# Tuning a minibinder against the DNA polymerase III delta N-terminal domain

The target is the DNA polymerase III delta N-terminal domain-containing protein from Candidatus Woesebacteria, in the form shown here.

Target sequence: MHAFLFVGQNPEGTDEAIQTQIKKLGVAVMEFPLQKIEQVRSLDSFANLKLTKPTAIVVKDIDTATVSAQNAFLKNLEEPQENLYYLLTCRSKKAVLPTILSRCQTIEVKGSGFSDSKKILEFIKMPPEEKLAILDKIRNRDEAVAFSESFILSCHDLLHKTRDKHSLLAKYLKAGGLTLTRLKANGNVSLQLTNLVVNLS

Starting binder, a minibinder of 86 residues: SERAREIAEKEKNGEIIKFDALISMTREEAIEYIDELIAAIEELGEEDVQLNLEIFAHNGILSEEDAEELAERIEEAAEEAEEESQ

Predicted complex (target, then binder):
């Protein structure tokens, strides 16, 4: 199999999955943009090289590419070049062409905005302005829901692993749960994420 | 150029390099980039450095003459690194 599609809501999780696959395959790697059809030219230029070492082409967030870009890219999956692998990511398979899906081994990436439960402690310890700066990168409700779910899961995992800070972790679980509930109830995304930061103080 | 050194540091650290970052380099930046990779050839390996050189040559950033000269320097550096490890 020369093509893999990593499906996950959080870029940190899919990035880690890509790194694991790169090590498993033992390949060199190069990342290419693929949002618009014009960008397929860069990928084709690279694929025309006479590669002596197995190499992976990384395309992140292929579900954000236009239909035209995905169709133009499809030829690379139909007529695979020697020594090339494709490592693709998406947040949702819904926007990925079925013809691309059928040519990839789909790998569901579990979780989560926090790849390690200890990273949630780093987030919690940040000054509020830094927390807000991170959360300002969240662009839509689906991402905010995914972040909130990841936050809850990480807190729950930490609570299970430690006897310390149970009262604090329980407070954080409640704050995350409230944020998630309000987001699913059509709450204002920016306001709910800001309120989460306040409740973590 | 500072940009070429920054991208070379990413390569040395095993970070994924964006193709557009490479092909946007000037001739001078590409030479500096390859020189940085040559300095780290023990970690990177000869084949990875040669691949970067081929990218610049194939995309017209480096002339055939530049690419031949750098290829020889890569080979010499790789041979020296192998001899020192014995």

Every structure here was modelled, and whether a mutation strengthened, weakened or left binding alone was likewise judged by computation, not measured; whether any of these designs really binds is unknown.

## Methionine in place of Phe19

The first mutant put methionine in place of the binder's Phe19, and it came out behind the parent sequence in the prediction. Phe19 sits on helix 2, where its ring packed against the target's Met30, Phe32, Ser42 and Phe46, while its backbone formed a hydrogen bond with the backbone of target Glu31. With methionine, the model could not place the complex reliably, so there were no new contacts to compare. Methionine is hydrophobic but has no ring, which may suit this largely hydrophobic, partly aromatic patch less well. Phe19 stayed.

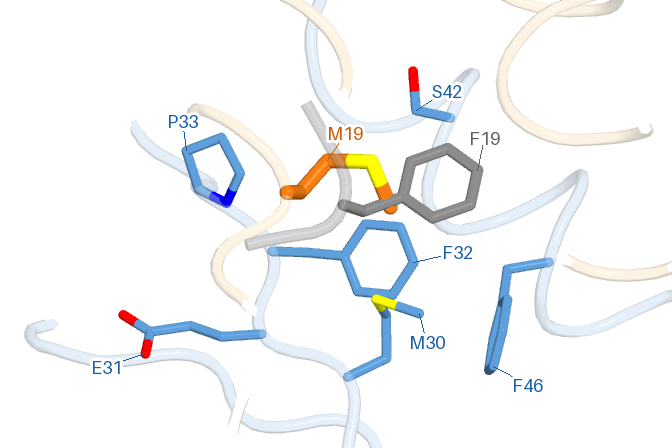
Methionine in place of binder Phe19, with target residues Met30, Phe32, Ser42 and Phe46 nearby; the old side chain is gray, the new one orange and the target's residues blue. Throughout, dashed lines are the polar contacts of just the one model drawn; the text goes by what most predictions agree on, which may be fewer bonds.

## Tyrosine in place of Phe19

The same position was then given tyrosine in place of Phe19, and predicted binding was greatly improved. The listed contacts did not change: Tyr19 still packed against the target's Met30, Phe32, Ser42 and Phe46, and its backbone kept the hydrogen bond with Glu31. What tyrosine adds is a hydroxyl group on the same aromatic ring. That polar group may be better tolerated where the patch meets Ser42 or water, but no new hydrogen bond was seen, so the size of the gain is not explained by the contacts. Tyr19 was carried forward into the parent sequence.

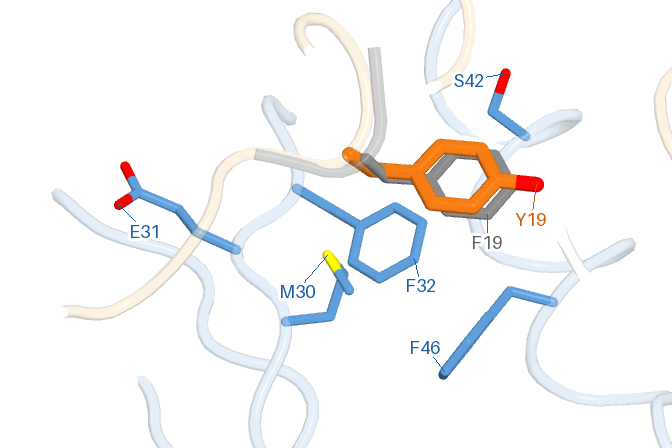
Tyrosine in place of binder Phe19, shown with target residues Met30, Glu31, Phe32, Ser42 and Phe46.

## Alanine in place of Ile16, glutamine in place of Glu47

This double mutant carried alanine in place of Ile16 and glutamine in place of Glu47, and its computed binding went down sharply. Ile16 lies in the loop before helix 2 and had packed against the target's Ile22, Val29 and Glu31; alanine kept only Val29. On helix 4, residue 47 touched target Lys53 both before and after, although glutamine lacks glutamate's negative charge. Elsewhere, binder Glu54 lost its contact with target Leu49. The smaller alanine probably buried less hydrophobic surface, but with two mutations made together, the loss cannot be assigned to either. Neither was kept.

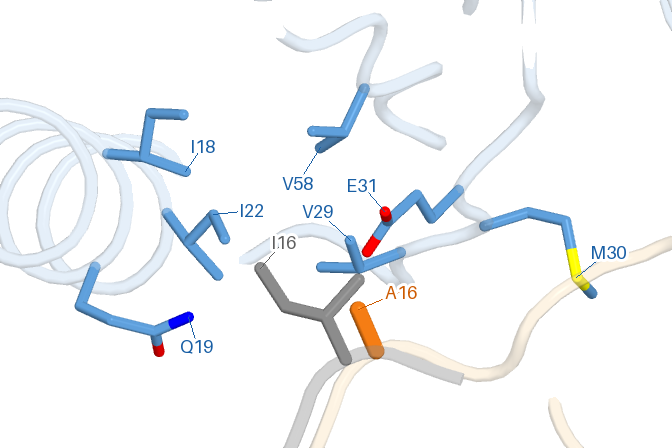
Alanine in place of binder Ile16, near target residues Ile22, Val29 and Glu31.

## Leucine in place of Ile23

Leucine in place of Ile23 left the mutant behind the parent sequence in the prediction. Ile23 is on helix 2, at the margin of the interface, and it made only glancing contact with target Ser42. Leucine did the same. The two side chains are equally hydrophobic and differ only in where they branch, so the interface contacts offer no explanation for the drop. Ile23 was retained.

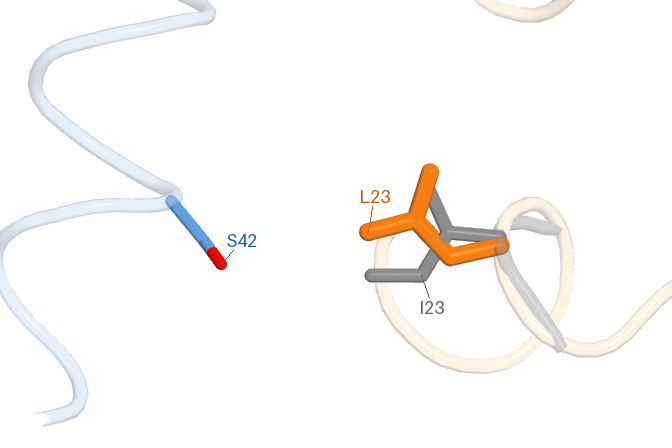
Leucine in place of binder Ile23, with target residue Ser42.

## Serine in place of Tyr19

With serine in place of Tyr19, predicted binding was greatly reduced. The parent's tyrosine packed against the target's Met30, Phe32, Ser42 and Phe46, with its backbone bonded to that of Glu31. The serine mutant gave no dependable model of the complex, so none of these contacts could be confirmed. Serine is small and polar, and it probably cannot replace the hydrophobic surface that an aromatic ring offers to Met30, Phe32 and Phe46. Tyr19 stayed in place.

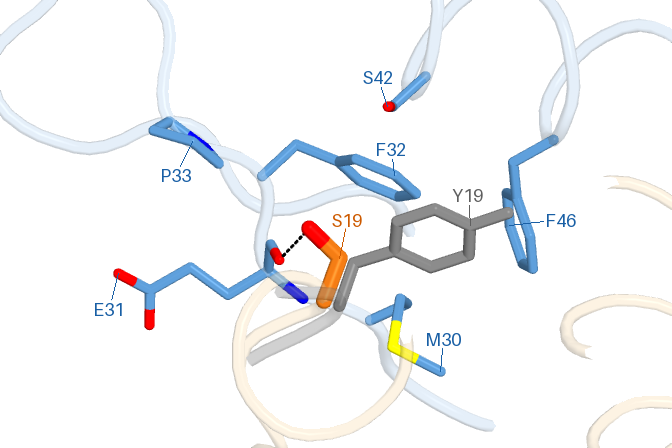
Serine in place of binder Tyr19, with target residues Met30, Phe32, Ser42 and Phe46.

## Glutamine in place of Glu15, phenylalanine in place of Ile16, tryptophan in place of Asp20 and Ile55

Four mutations were combined here: glutamine in place of Glu15, phenylalanine in place of Ile16, and tryptophan in place of both Asp20 and Ile55. The mutant fell far behind the parent sequence in the prediction. In the parent, loop residue Glu15 had no lasting contact with the target, Ile16 packed against target Ile22, Val29 and Glu31, Asp20 on helix 2 touched target Pro33, and Ile55 on helix 4 packed against target Phe46. The mutant's own binding pose was too uncertain to read. Three much bulkier side chains at the interface may have been hard to accommodate together, but nothing here separates their effects. All four mutations were dropped.

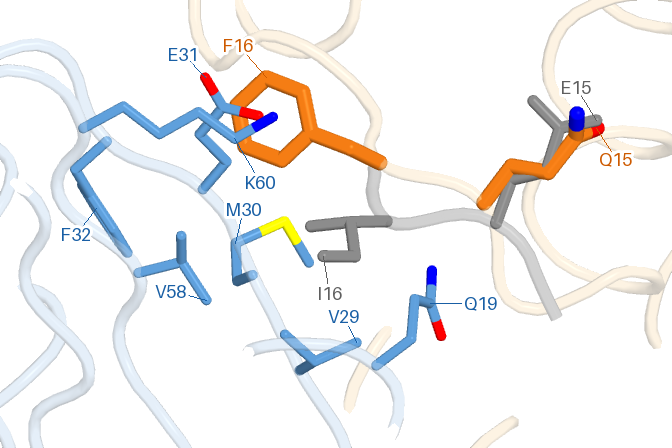
Phenylalanine in place of binder Ile16 and glutamine in place of Glu15, laid onto the earlier design's pose, with target residues Val29, Glu31 and Val58 among those drawn.

## Methionine in place of Ile16

Methionine in place of Ile16, tested alone, sent computed binding down by a wide margin. The new side chain was far from idle: it packed against the target's Ile18, Ile22, Val29 and Val58, whereas isoleucine had packed against Ile22, Val29 and Glu31. The contact with Glu31 was gone, and so was the one between binder Glu54 and target Leu49. More hydrophobic neighbors did not mean a better prediction. Methionine is longer and more flexible than isoleucine, so holding it in place may cost more, though the contacts alone do not settle the matter. Ile16 was kept.

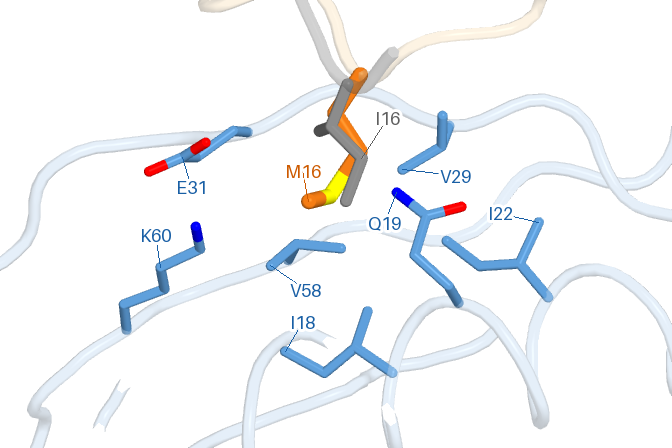
Methionine in place of binder Ile16, with target residues Ile18, Ile22, Val29, Glu31 and Val58.

## Tyrosine in place of Ile16, asparagine in place of Ile17, tryptophan in place of Glu54, arginine in place of His58

This mutant combined tyrosine in place of Ile16, asparagine in place of Ile17, tryptophan in place of Glu54 and arginine in place of His58. Its predicted binding was much reduced. In the parent, Ile16 packed against target Ile22, Val29 and Glu31. Its neighbor Ile17 packed against target Met30 and shared a backbone hydrogen bond with Glu31. On helix 4, Glu54 touched target Leu49, and His58 packed there too while hydrogen-bonding to target Ser45. No trustworthy pose emerged for the mutant. Asparagine's polar side chain is probably a poor partner for Met30, but that is one change of four, and the blame cannot be divided. The parent sequence was unchanged.

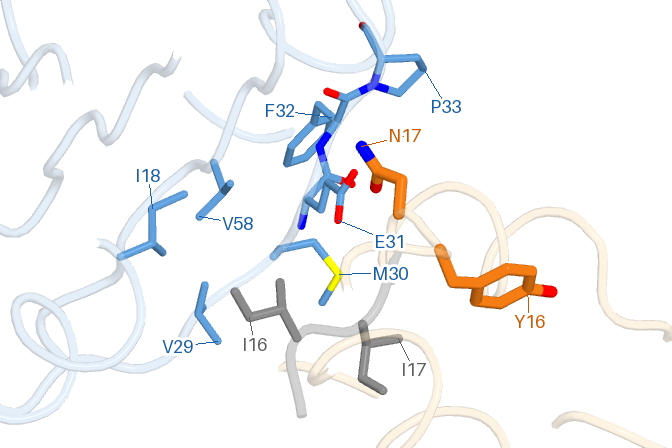
Tyrosine in place of binder Ile16 and asparagine in place of Ile17, laid onto the earlier design's pose, with target residues Val29, Met30 and Glu31 among those drawn.

## Methionine in place of Ile34, lysine in place of Glu47, aspartate in place of Glu54, glycine in place of His58

Here methionine replaced Ile34, lysine replaced Glu47, aspartate replaced Glu54 and glycine replaced His58. The mutant came out ahead of the parent sequence in the prediction, and the binder settled into a shifted pose.

Residue 34, on helix 3, had no lasting target contact before or after. The other three are on helix 4. Glu47 had packed against target Lys53; Lys47 kept that contact, added one with Gly26 and hydrogen-bonded to Gly26's backbone. Glu54 had touched Leu49, whereas Asp54 packed against target Leu51 and Thr52 and hydrogen-bonded to both the side chain and the backbone of Thr52. Gly58 gave up His58's hydrogen bond to Ser45 and barely met Leu49.

The shift also let Tyr19 reach target Leu49, Asp20 hydrogen-bond to Ser42 and Gln50 pack against Lys53. In exchange, Ile16 lost Ile22 and Val29, and Ile17 lost Met30. The new polar contacts around Gly26 and Thr52 may have outweighed those losses, but the gain belongs to the four mutations as a group. All were carried forward.

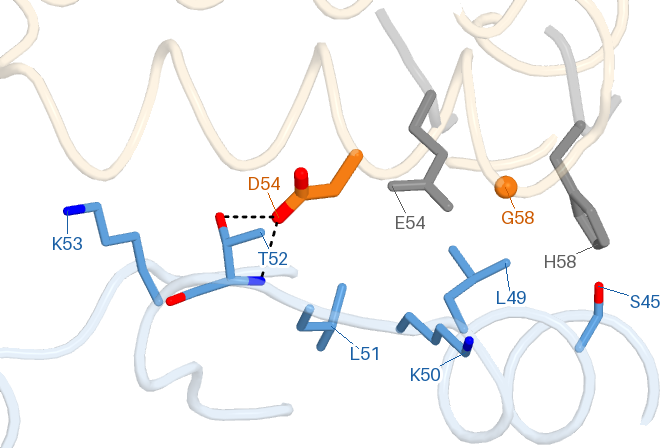
Aspartate in place of binder Glu54 and glycine in place of His58, with target residues Ser45, Leu49, Leu51 and Thr52.

## Proline in place of Lys18, lysine in place of Glu42

Proline in place of Lys18 and lysine in place of Glu42 together gave a further improvement in predicted binding. In the shifted pose neither position, one in the loop before helix 2 and the other on helix 3, had a steady contact with the target, and neither gained one. The interface therefore does not explain the result. Proline restricts the backbone, which could steady the loop, but this is only a possibility, and the two mutations were not separated. Both joined the parent sequence.

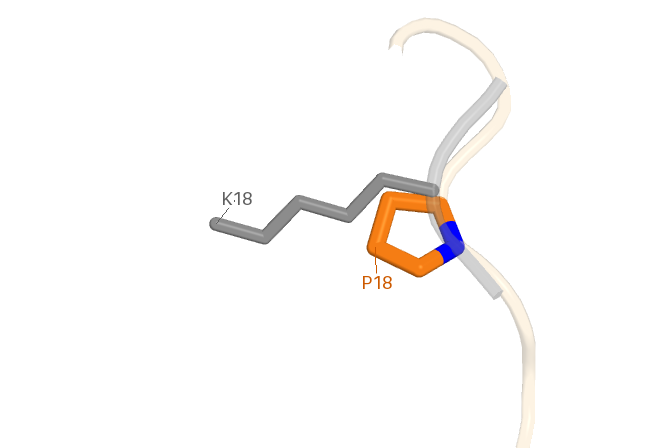
Proline in place of binder Lys18, with no target residue close enough to be drawn.

## Phenylalanine in place of Tyr19, glutamate in place of Lys47, glutamine in place of Leu51 and Asp54

This mutant returned phenylalanine to position 19 and glutamate to position 47, and put glutamine in place of both Leu51 and Asp54. Computed binding went down by a large amount. In the parent, Tyr19 packed against target Met30, Phe32, Ser42, Phe46 and Leu49; Lys47 against Gly26 and Lys53; and Leu51 against Ala28, Phe46 and Thr55. Asp54 held Thr52 through its hydrogen bonds and also packed against Leu51 of the target. The mutant had no reliable pose. Polar glutamine is probably a weak substitute for leucine among Ala28 and Phe46, yet the four changes cannot be weighed individually. None was kept.

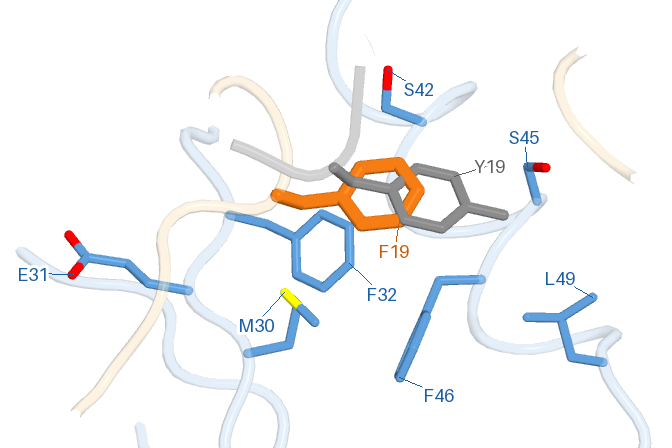
Phenylalanine in place of binder Tyr19, with target residues Met30, Phe32, Ser42, Phe46 and Leu49.

## Isoleucine in place of Leu22, arginine in place of Lys47

With isoleucine in place of Leu22 and arginine in place of Lys47, predicted binding was essentially unchanged. Leu22, on helix 2, had only grazed target Met30, and Ile22 packed against it more firmly. Arg47 hydrogen-bonded to the backbone of target Gly26 and packed against Gly26, Val27 and Lys53, a slightly wider reach than lysine's. Against this, binder Asp48 lost its hydrogen bond to the backbone of target Val29. These gains and losses may have cancelled out. Arginine and lysine both carry a positive charge, in keeping with their similar behavior here. The parent sequence kept Leu22 and Lys47.

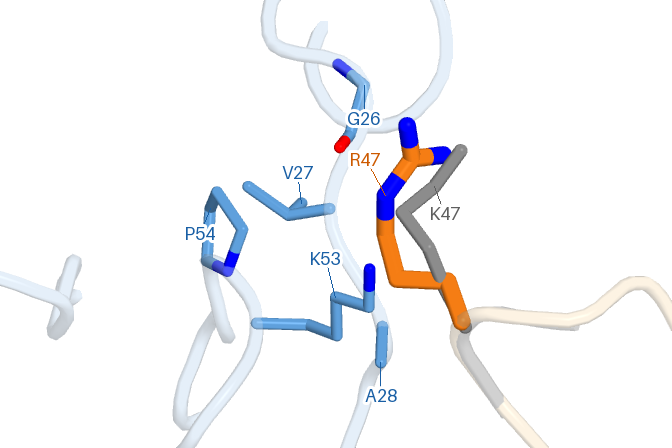
Arginine in place of binder Lys47, with target residues Gly26, Val27 and Lys53.

## Asparagine in place of Gln86

Asparagine in place of Gln86 made next to no difference to the prediction. Gln86 is the binder's last residue, in a loose tail with no steady contact with the target, and asparagine had none either. The two side chains are both polar and uncharged, so a neutral result is unsurprising. Gln86 remained.

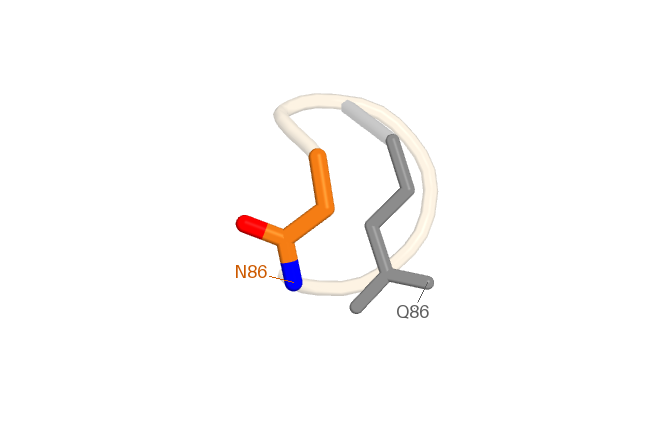
Asparagine in place of binder Gln86, with no target residue close enough to be drawn.

## Proline in place of Ile17, leucine in place of Tyr19, phenylalanine in place of Leu51, serine in place of Ile55

Proline in place of Ile17, leucine in place of Tyr19, phenylalanine in place of Leu51 and serine in place of Ile55 were tested together, and the mutant dropped far behind the parent sequence in the prediction. Ile17 had only brushed target Met30. The other three held more: Tyr19 packed against Met30, Phe32, Ser42, Phe46 and Leu49, Leu51 against Ala28, Phe46 and Thr55, and Ile55 against Phe46 and Leu49. Again the mutant could not be placed with confidence. Three residues that meet around target Phe46 changed at once, which may have upset the packing there, but the individual contributions stay unknown. All four mutations were set aside.

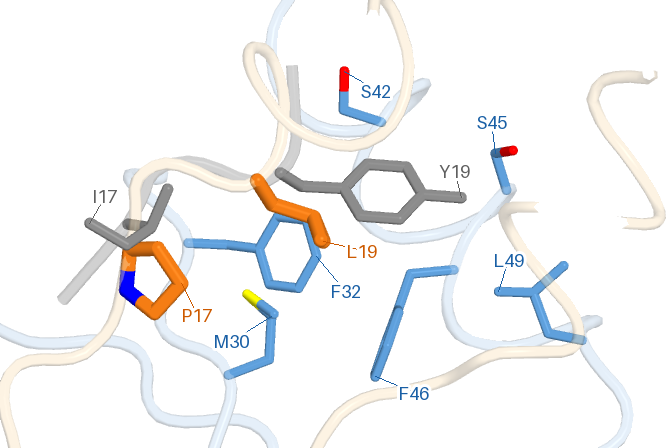
Leucine in place of binder Tyr19 and proline in place of Ile17, laid onto the earlier design's pose, with target residues Met30, Phe32, Phe46 and Leu49 among those drawn.

## Glutamate in place of Asp54

Glutamate in place of Asp54 reduced predicted binding. The new side chain preserved every listed contact of the old one: packing against target Leu51 and Thr52, and hydrogen bonds to Thr52's side chain and backbone. The changes lay nearby. Lys47 lost its packing on target Lys53, and Gln50 lost Thr52, while the binder's Leu51 gained a contact with the target's Leu51. Glutamate has the same charge as aspartate but is longer, and that extra length may have disturbed the neighboring fit. Asp54 was retained.

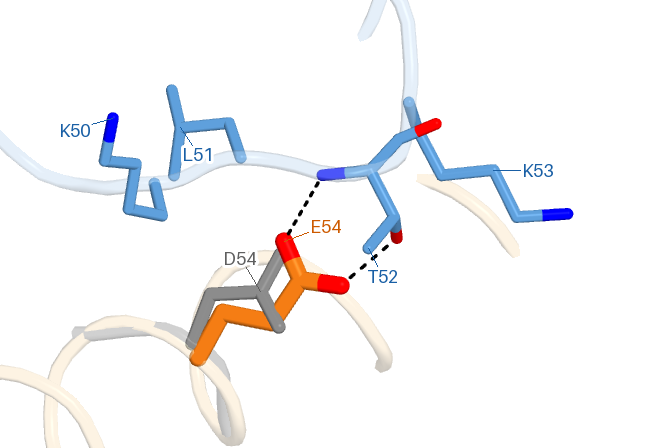
Glutamate in place of binder Asp54, with target residues Leu51, Thr52 and Lys53.

## Asparagine in place of Tyr19

Asparagine in place of Tyr19 caused a large fall in computed binding. This time the pose could be read: Asn19 still packed against target Met30 and Phe32, but the contacts with Ser42, Phe46 and Leu49 were lost. Other losses accompanied them, including Asp20's hydrogen bond to Ser42 and Asp48's contacts with Ala28 and the backbone of Val29. A short polar side chain probably covers too little of this hydrophobic patch. Tyr19 stayed.

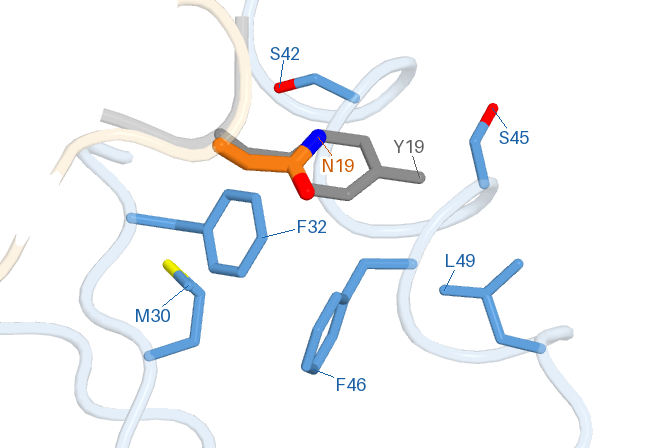
Asparagine in place of binder Tyr19, with target residues Met30, Phe32, Ser42, Phe46 and Leu49.

## Phenylalanine in place of Leu51

Phenylalanine in place of Leu51, now on its own, left the mutant far behind the parent sequence in the prediction. Leu51 is on helix 4 and packed against the target's Ala28, Phe46 and Thr55. The phenylalanine mutant yielded no dependable pose. Both residues are hydrophobic, so size is the likelier problem: the larger, rigid ring may not fit the space leucine fills. Leu51 was kept.

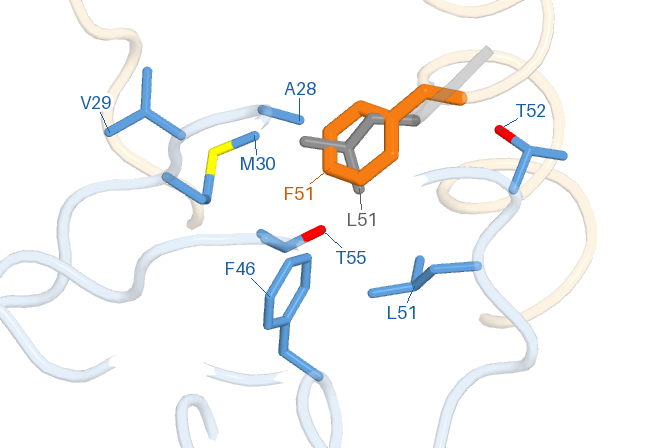
Phenylalanine in place of binder Leu51, with target residues Ala28, Phe46 and Thr55.

## The best design

The best design is therefore the parent sequence that emerged from the mutant with Pro18 and Lys42. It differs from the start by Pro18, Tyr19, Met34, Lys42, Lys47, Asp54 and Gly58, and its predicted binding is far better than the starting design's, with a confidently modelled interface.

Best design: SERAREIAEKEKNGEIIPYDALISMTREEAIEYMDELIAAIKELGEKDVQLNLDIFAGNGILSEEDAEELAERIEEAAEEAEEESQ

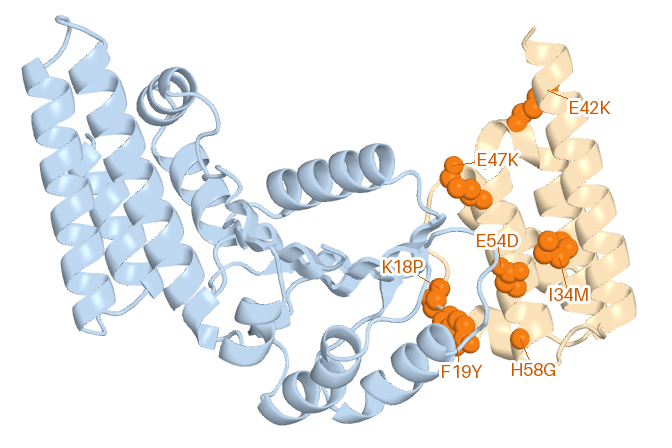
The whole modelled complex, with the target in pale blue, the binder in pale orange and the side chains that differ from the start as orange spheres.

## What this target wants from a binder

The predictions favor a binder that covers the hydrophobic patch around the target's Met30, Phe32, Phe46 and Leu49 and makes polar contacts beside it. Position 19 is the clearest anchor. It calls for an aromatic side chain, tyrosine well above phenylalanine; methionine, serine and asparagine all did worse when tested alone.

On helix 4, position 51 favors leucine, which fills the space by Ala28, Phe46 and Thr55. Phenylalanine there was strongly disfavored, and glutamine appeared only in a failing combination. Position 54 favors a short acidic side chain at Thr52, with aspartate ahead of glutamate. Position 47 seems to accept either lysine or arginine near Gly26, though neither was tested alone. Ile55, Asp48 and Gln50 complete the modelled contacts on this helix; Ile55 was changed only in poor combinations, and the other two never were.

In the loop, isoleucine at position 16 is worth keeping, since methionine alone was strongly disfavored. That test came before the pose shifted, however, so its importance now is less certain. Positions 18 and 42 show that changes away from the interface can accompany a predicted gain that contacts do not explain.

What to avoid, then, is small or polar replacements at position 19, extra bulk at position 51, and the assumption that more contacts, or the same contacts, guarantee a better prediction.